# Nanobody substitutions against a blue copper domain protein

A glutamate in a loop, the first of three in a row, marks an acidic stretch of the target, a blue (type 1) copper domain-containing protein from Alphaproteobacteria. The binder was a 126-residue nanobody. All structures and binding effects here are model predictions, and experiments might show otherwise.

Target sequence: MFLDRRTVTAMLVGLGFSGRAAWAQGKTVDVSMAQSPKMRFVPETVTVKAGDTVKWTNPHNISHTVTFDPSKAATAANAALPAGVEPFDSGAVEEEGTFSHTFTVKGTYKYVCAYHEAMGMVGTVIVT

Starting nanobody: QVQLQESGGGLVQAGGSLTLSCAVSGLTFDFAMFGWFRQAPGKEREFVAAIRAFDGSTYYTDSVKGRFTISRDNAKNTVFLQMNSLKPEDTAVYYCAASRSNSSRYAARPERYNYWGQGTQVTVSS

Predicted structure:
Amino acid sequence: MFLDRRTVTAMLVGLGFSGRAAWAQGKTVDVSMAQSPKMRFVPETVTVKAGDTVKWTNPHNISHTVTFDPSKAATAANAALPAGVEPFDSGAVEEEGTFSHTFTVKGTYKYVCAYHEAMGMVGTVIVT
Amino acid sequence: QVQLQESGGGLVQAGGSLTLSCAVSGLTFDFAMFGWFRQAPGKEREFVAAIRAFDGSTYYTDSVKGRFTISRDNAKNTVFLQMNSLKPEDTAVYYCAASRSNSSRYAARPERYNYWGQGTQVTVSS
Repeated sequence: MFLDRRTVTAMLVGLGFSGRAAWAQGKTVDVSMAQSPKMRFVPETVTVKAGDTVKWTNPHNISHTVTFDPSKAATAANAALPAGVEPFDSGAVEEEGTFSHTFTVKGTYKYVCAYHEAMGMVGTVIVT
Repeated sequence: QVQLQESGGGLVQAGGSLTLSCAVSGLTFDFAMFGWFRQAPGKEREFVAAIRAFDGSTYYTDSVKGRFTISRDNAKNTVFLQMNSLKPEDTAVYYCAASRSNSSRYAARPERYNYWGQGTQVTVSS
């Protein structure tokens, strides 16, 4: 046996048990970009835990965005972010395209489709 | 009624420039994709350029990159094609086209466009 009582605990700690605690993968929650009965995010509101990922999918031939940026929204409150969160934006999510984002900071995130905000295409991610 | 009307065609010498305009009415300009296509005698209609009106994103066929610029003015409901360094092979009837399907994924495909202008002749002499 090559194990020594002085080094065994250090080897186990050195094997990154704390690093492997990050194996607790977050869940992925799906949001669809719908056209009927109107252009909207489905579901409009999702609740996730910190570490979860939201995946937006565009199955249709109208381009959309997922815009978490008050400066790019016609009404800044429609894209309001928790304090300390930097704005982000998918850009154009084309036909058959997707956008994913992993949420790490707790709070309420509002977002818009920058193209269709005036038509009510807005959404909410609540991170708990 | 959606209407597209091209103007600005004509005869020009090789190396010259032309600006085509497309006046658009009868659809929500900001939500559309606009394209320029051309058809030379005996050839199929081919894609030249497209623009998404909302964000101004542009797409070009390779043979016109660096020479042609598509643009739009949302306030005037007008699409433009600036054609520089014209060559005899640019000779064609140029068509403005519009689609309510503003995804760029298939913007080079003429069947994605629901509305077409009458065309304007561009002739480039050597």

Numbering is sequential along each chain rather than by an antibody scheme. Every substitution was made in the nanobody, on the running best at the time.

## F54Y, R100K, N102G

Computed against the starting design, F54Y in CDR2 with R100K and N102G in CDR3 was negative for binding. The variant added a ring hydroxyl, swapped one cation for another and removed an amide. Neither design had a reliable placement on the target, so contacts could not explain the difference.

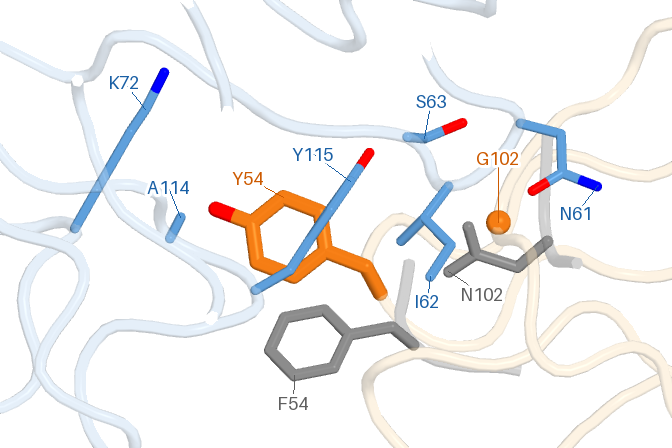
F54Y and N102G near target N61, I62, S63 and Y115, with old side chains gray, new ones orange and target residues blue. In every panel, a dashed line is a polar contact in that particular model; some don't hold up in repeat predictions, and the text doesn't count them.

## S101Q, N102Q

The S101Q and N102Q variant showed reduced predicted binding. Both CDR3 side chains grew longer while staying polar and neutral. No dependable pose emerged, and the starting design remained the running best.

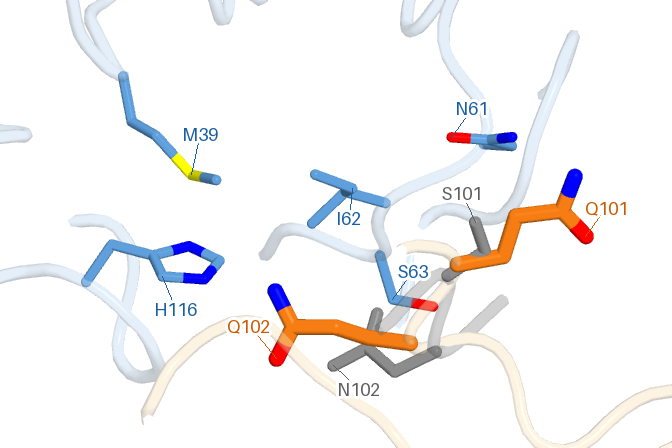
S101Q and N102Q near target M39, N61, I62, S63 and H116.

## F54T, Y106W

With F54T and Y106W, the nanobody was expected to bind less strongly. CDR2 traded a ring for a small polar group, while CDR3 gained a larger ring. Its placement stayed uncertain, leaving the cause unknown.

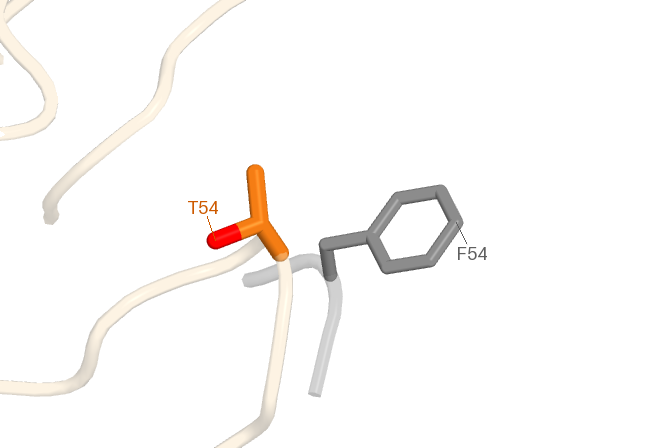
F54T with the earlier binder overlaid on the variant's pose and no target residue near enough to draw.

## F31L, S103A

The modelled effect of F31L and S103A on target engagement was a decrease. CDR1 lost an aromatic ring and CDR3 a hydroxyl, with no trustworthy interface in which to judge either change.

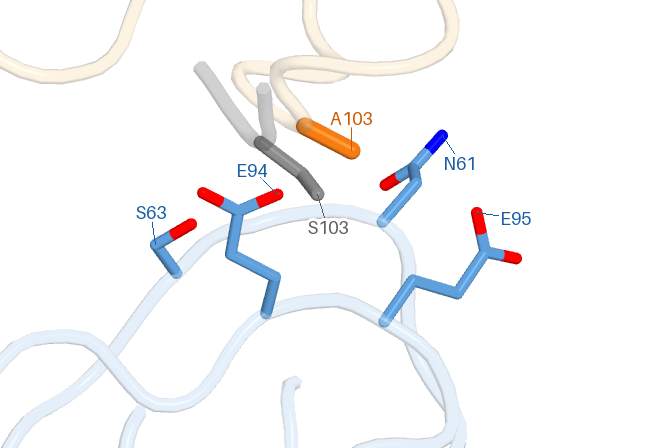
S103A near target N61, S63, E94 and E95.

## F54L, S103D, Y106H

F54L, S103D and Y106H together computed as negative for binding. They put an aliphatic side chain in CDR2, and an acid and a smaller ring in CDR3. The binding geometry remained unresolved.

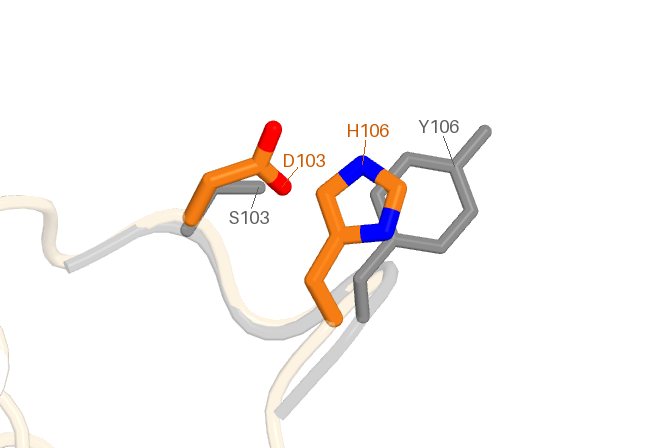
S103D and Y106H with the earlier binder overlaid on the variant's pose and no target residue within drawing range.

## Y59H, S103K

The variant carrying Y59H and S103K showed weaker predicted binding. A lysine in CDR3 might complement an acidic surface, but alongside the CDR2 histidine it yielded no reliable pose. The starting design was kept.

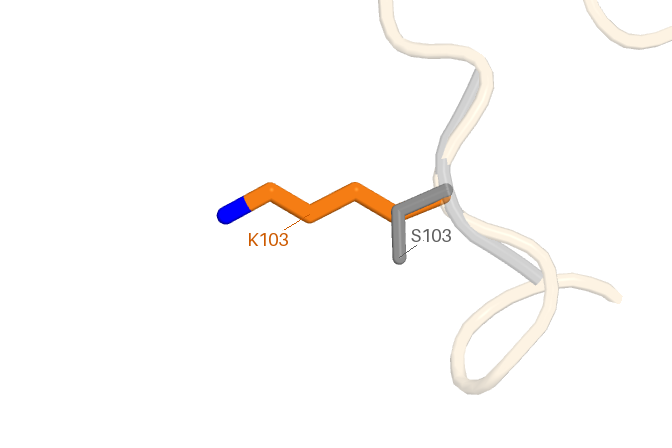
S103K with the earlier binder overlaid on the variant's pose and no target residue close enough to show.

## F54I, N102D

With F54I and N102D, the nanobody was predicted to bind far more strongly, and this variant became the running best. A well-defined pose appeared where there had been none. In CDR2, I54 packed against Y115 in a target loop. In CDR3, D102 formed a backbone-to-backbone hydrogen bond with target N61, lay against I62 and S63, and hydrogen-bonded to both the backbone and side chain of S63.

A short carboxylate is well suited to accepting hydrogen bonds from a backbone amide and a serine hydroxyl, so D102 plausibly anchored the loop. Isoleucine offered a compact nonpolar surface to the tyrosine ring. The substitutions arrived together, so neither could be credited alone.

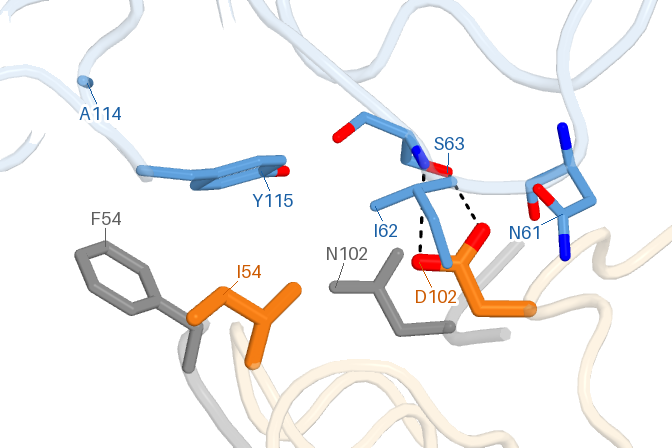
N102D and F54I near target N61, I62, S63, A114 and Y115.

## S101Q, S104N

The predicted effect of S101Q and S104N on target engagement was a large drop. In the running best, CDR3 S101 hydrogen-bonded to target E95, and S104 engaged E94 through both backbone and side chain. The variant had no settled pose. Amides can also donate hydrogen bonds, so the serines' shorter reach may have mattered.

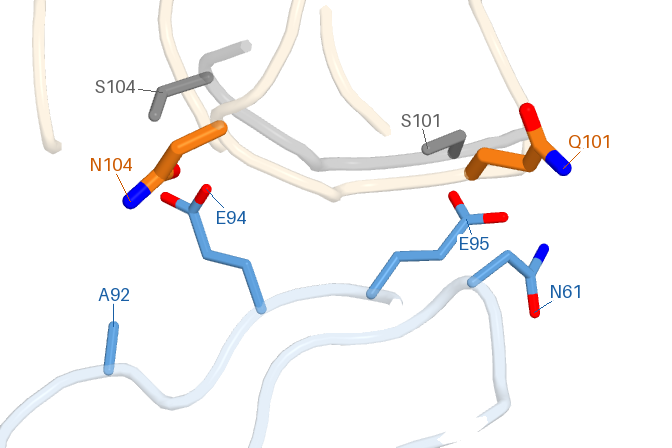
S101Q and S104N overlaid on the earlier pose, near target N61, A92, E94 and E95.

## S103T, S104I, R112T

Computed against the running best, S103T, S104I and R112T in CDR3 were strongly negative for binding. S103 and S104 had hydrogen-bonded to target E94, whereas R112 only grazed E95. The pose became uncertain. Threonine kept a hydroxyl and isoleucine did not, and their branching may have crowded the loop.

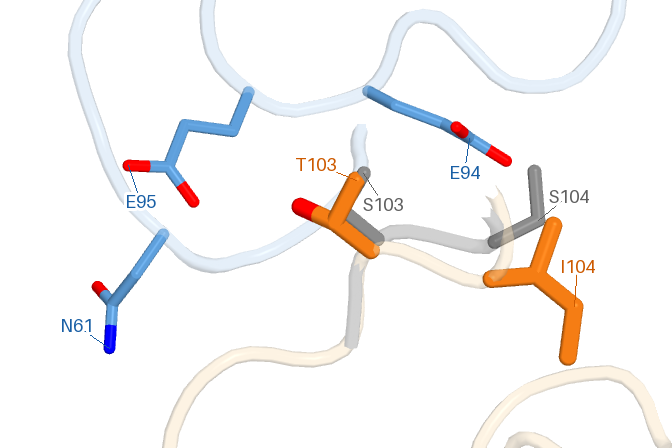
S103T and S104I overlaid on the earlier pose, near target N61, E94 and E95.

## R52Y, R112Q

The R52Y and R112Q variant showed sharply reduced predicted binding and no dependable pose. R52 in CDR2 had lain against target E94 and formed a salt bridge with it, which neutral tyrosine cannot do. That seemed a likelier cause than losing the marginal R112 contact, though both substitutions removed positive charge.

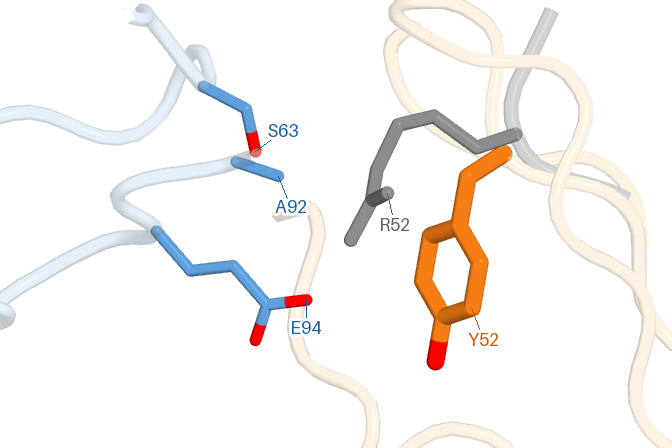
R52Y overlaid on the earlier pose, near target S63, A92 and E94.

## F31T, R100L, D102S

With F31T, R100L and D102S, the nanobody was expected to bind far less strongly. F31 in CDR1 had rested on a hydrophobic patch formed by target M39, I62 and the helical M119. R100 had hydrogen-bonded to N61 through its backbone, and D102 had held the N61 to S63 loop. Losing the ring, the carboxylate or the cation could each have contributed to the unresolved pose.

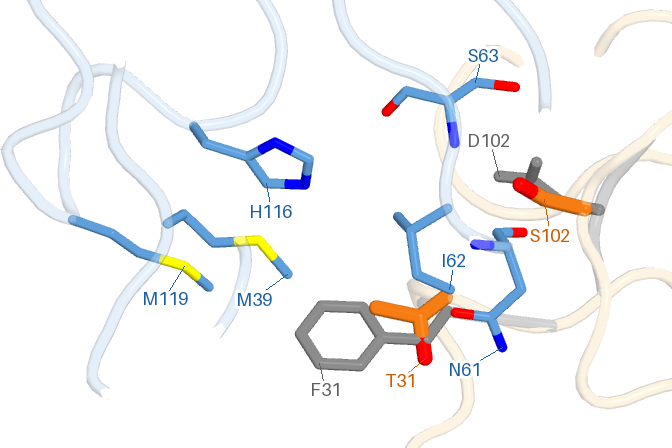
D102S and F31T overlaid on the earlier pose, near target M39, N61, I62, S63 and M119.

## D102V, S104N

The modelled effect of D102V and S104N on target engagement was a steep decline, with no reliable placement. Valine cannot reproduce the side-chain hydrogen bonding of D102 to target S63, and asparagine may have fitted poorly where S104 met E94. Their separate costs were unknown.

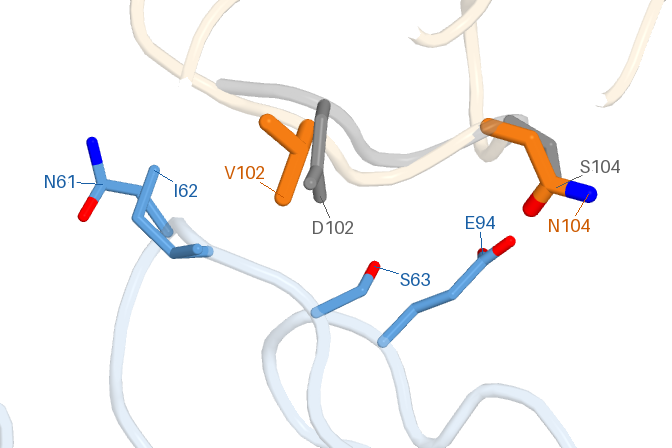
D102V and S104N overlaid on the earlier pose, near target N61, I62, S63 and E94.

## A32Y, Y59F, R100K

A32Y, Y59F and R100K together computed as positive for binding, and all three were carried into the new running best. Position 32 in CDR1 had no persistent target contact as either alanine or tyrosine. In CDR2, Y59 had brushed target E94, while F59 made no lasting contact. In CDR3, K100 kept the backbone hydrogen bond to N61, which does not require an arginine side chain. These contacts did not explain the gain.

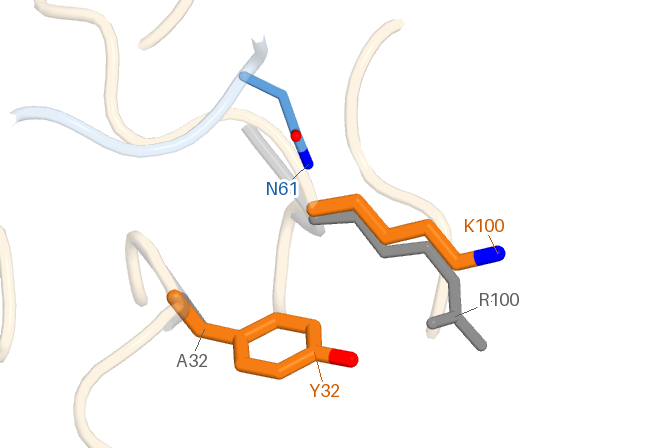
R100K and A32Y near target N61.

## R52W, S103R

The R52W and S103R variant showed greatly reduced predicted binding. Both original residues had engaged target E94, R52 by a salt bridge and S103 by a hydrogen bond. Moving the arginine from CDR2 to CDR3 preserved net charge but not the pose, suggesting that the placement and size of these side chains mattered.

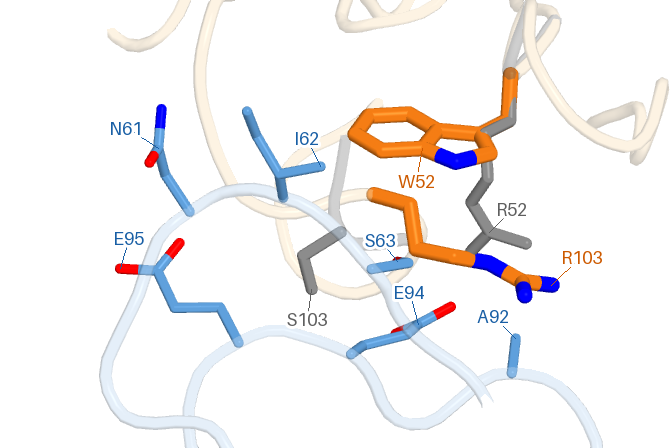
S103R and R52W overlaid on the earlier pose, near target S63, A92, E94 and E95.

## F31M, R52Y, R105F

With F31M, R52Y and R105F, the nanobody was predicted to bind much less strongly, and its placement became uncertain. R105 in CDR3 had hydrogen-bonded to the backbone of target E95 and formed a salt bridge with E96, in a strand. Removing it along with R52 probably left the acidic stretch poorly complemented. Any effect of methionine on the hydrophobic patch could not be separated out.

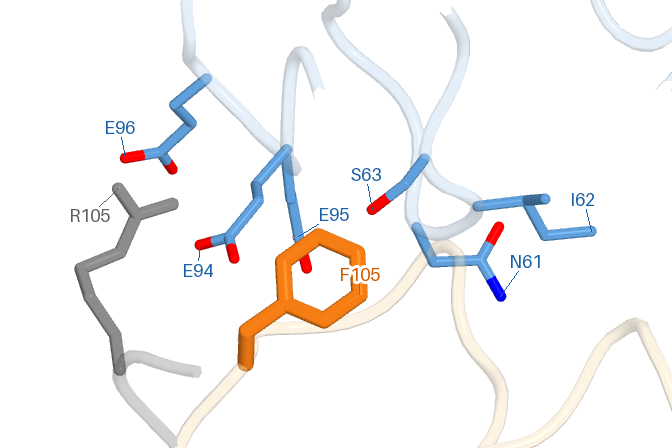
R105F overlaid on the earlier pose, near target N61, E94, E95 and E96.

## F31Y, R52M, S104K

The computed effect of F31Y, R52M and S104K on target engagement was a large loss, with no settled pose. Tyrosine added a hydroxyl to the ring that had packed on target M39, I62 and M119. Methionine removed the salt bridge to E94, and a long lysine replacing the hydrogen-bonding S104 apparently did not compensate.

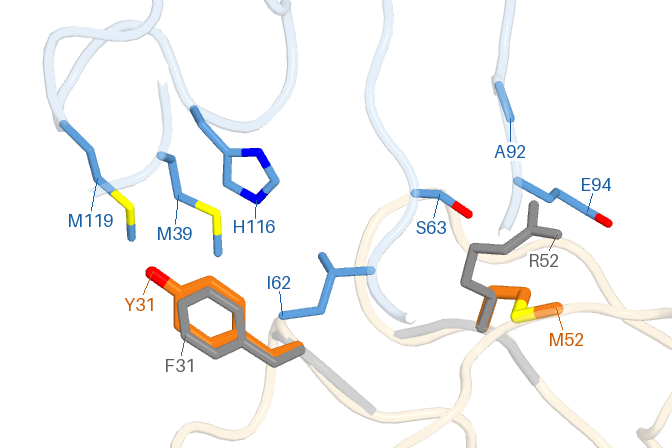
F31Y and R52M overlaid on the earlier pose, near target M39, I62, E94 and M119.

## S101L, S103D

Computed against the running best, S101L and S103D were strongly negative for binding. The serines had hydrogen-bonded to target E95 and E94, respectively. Leucine has no side-chain donor and aspartate would be expected to repel the glutamates, which may explain why no reliable pose remained.

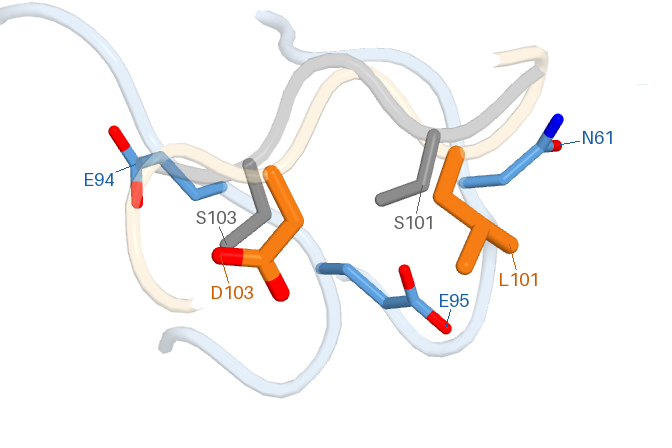
S101L and S103D overlaid on the earlier pose, near target N61, E94 and E95.

## What the predictions favor

The best design overall carried A32Y, F54I, Y59F, R100K and N102D. It had a confidently modelled interface and far better predicted binding than the start.

Final nanobody: QVQLQESGGGLVQAGGSLTLSCAVSGLTFDFYMFGWFRQAPGKEREFVAAIRAIDGSTFYTDSVKGRFTISRDNAKNTVFLQMNSLKPEDTAVYYCAASKSDSSRYAARPERYNYWGQGTQVTVSS

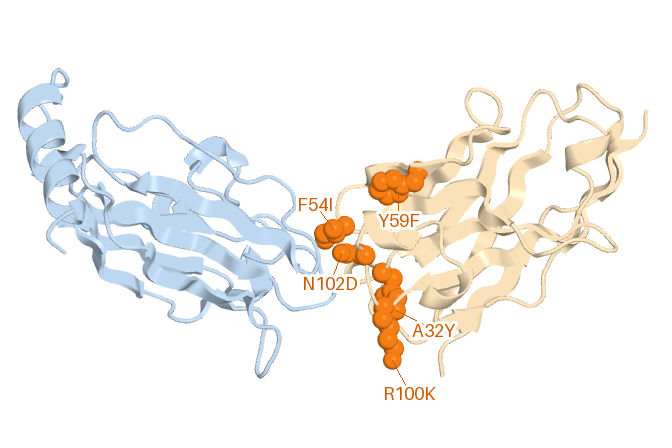
The final complex, with the target pale blue, the nanobody pale orange and side chains that differ from the start as orange spheres.

Against the target's acidic stretch, the predictions favor arginines at binder positions 52 and 105, pairing with E94 and E96. They also favor serines at 101, 103 and 104, whose small hydroxyl groups hydrogen-bond to E94 and E95. The target's N61 to S63 loop is served by aspartate at binder 102 and by the backbone of K100. Binder F31 covers the hydrophobic M39, I62 and M119 patch. Target Y115 takes packing from binder I54 and D55, plus a hydrogen bond from D55, which was never varied.

Because substitutions always came in groups, these preferences are inferred rather than isolated. The predictions argue against neutralizing either arginine, replacing F31 or D102, or putting bulkier or acidic residues in place of the three serines, and they give no support to making up for a lost arginine with positive charge elsewhere.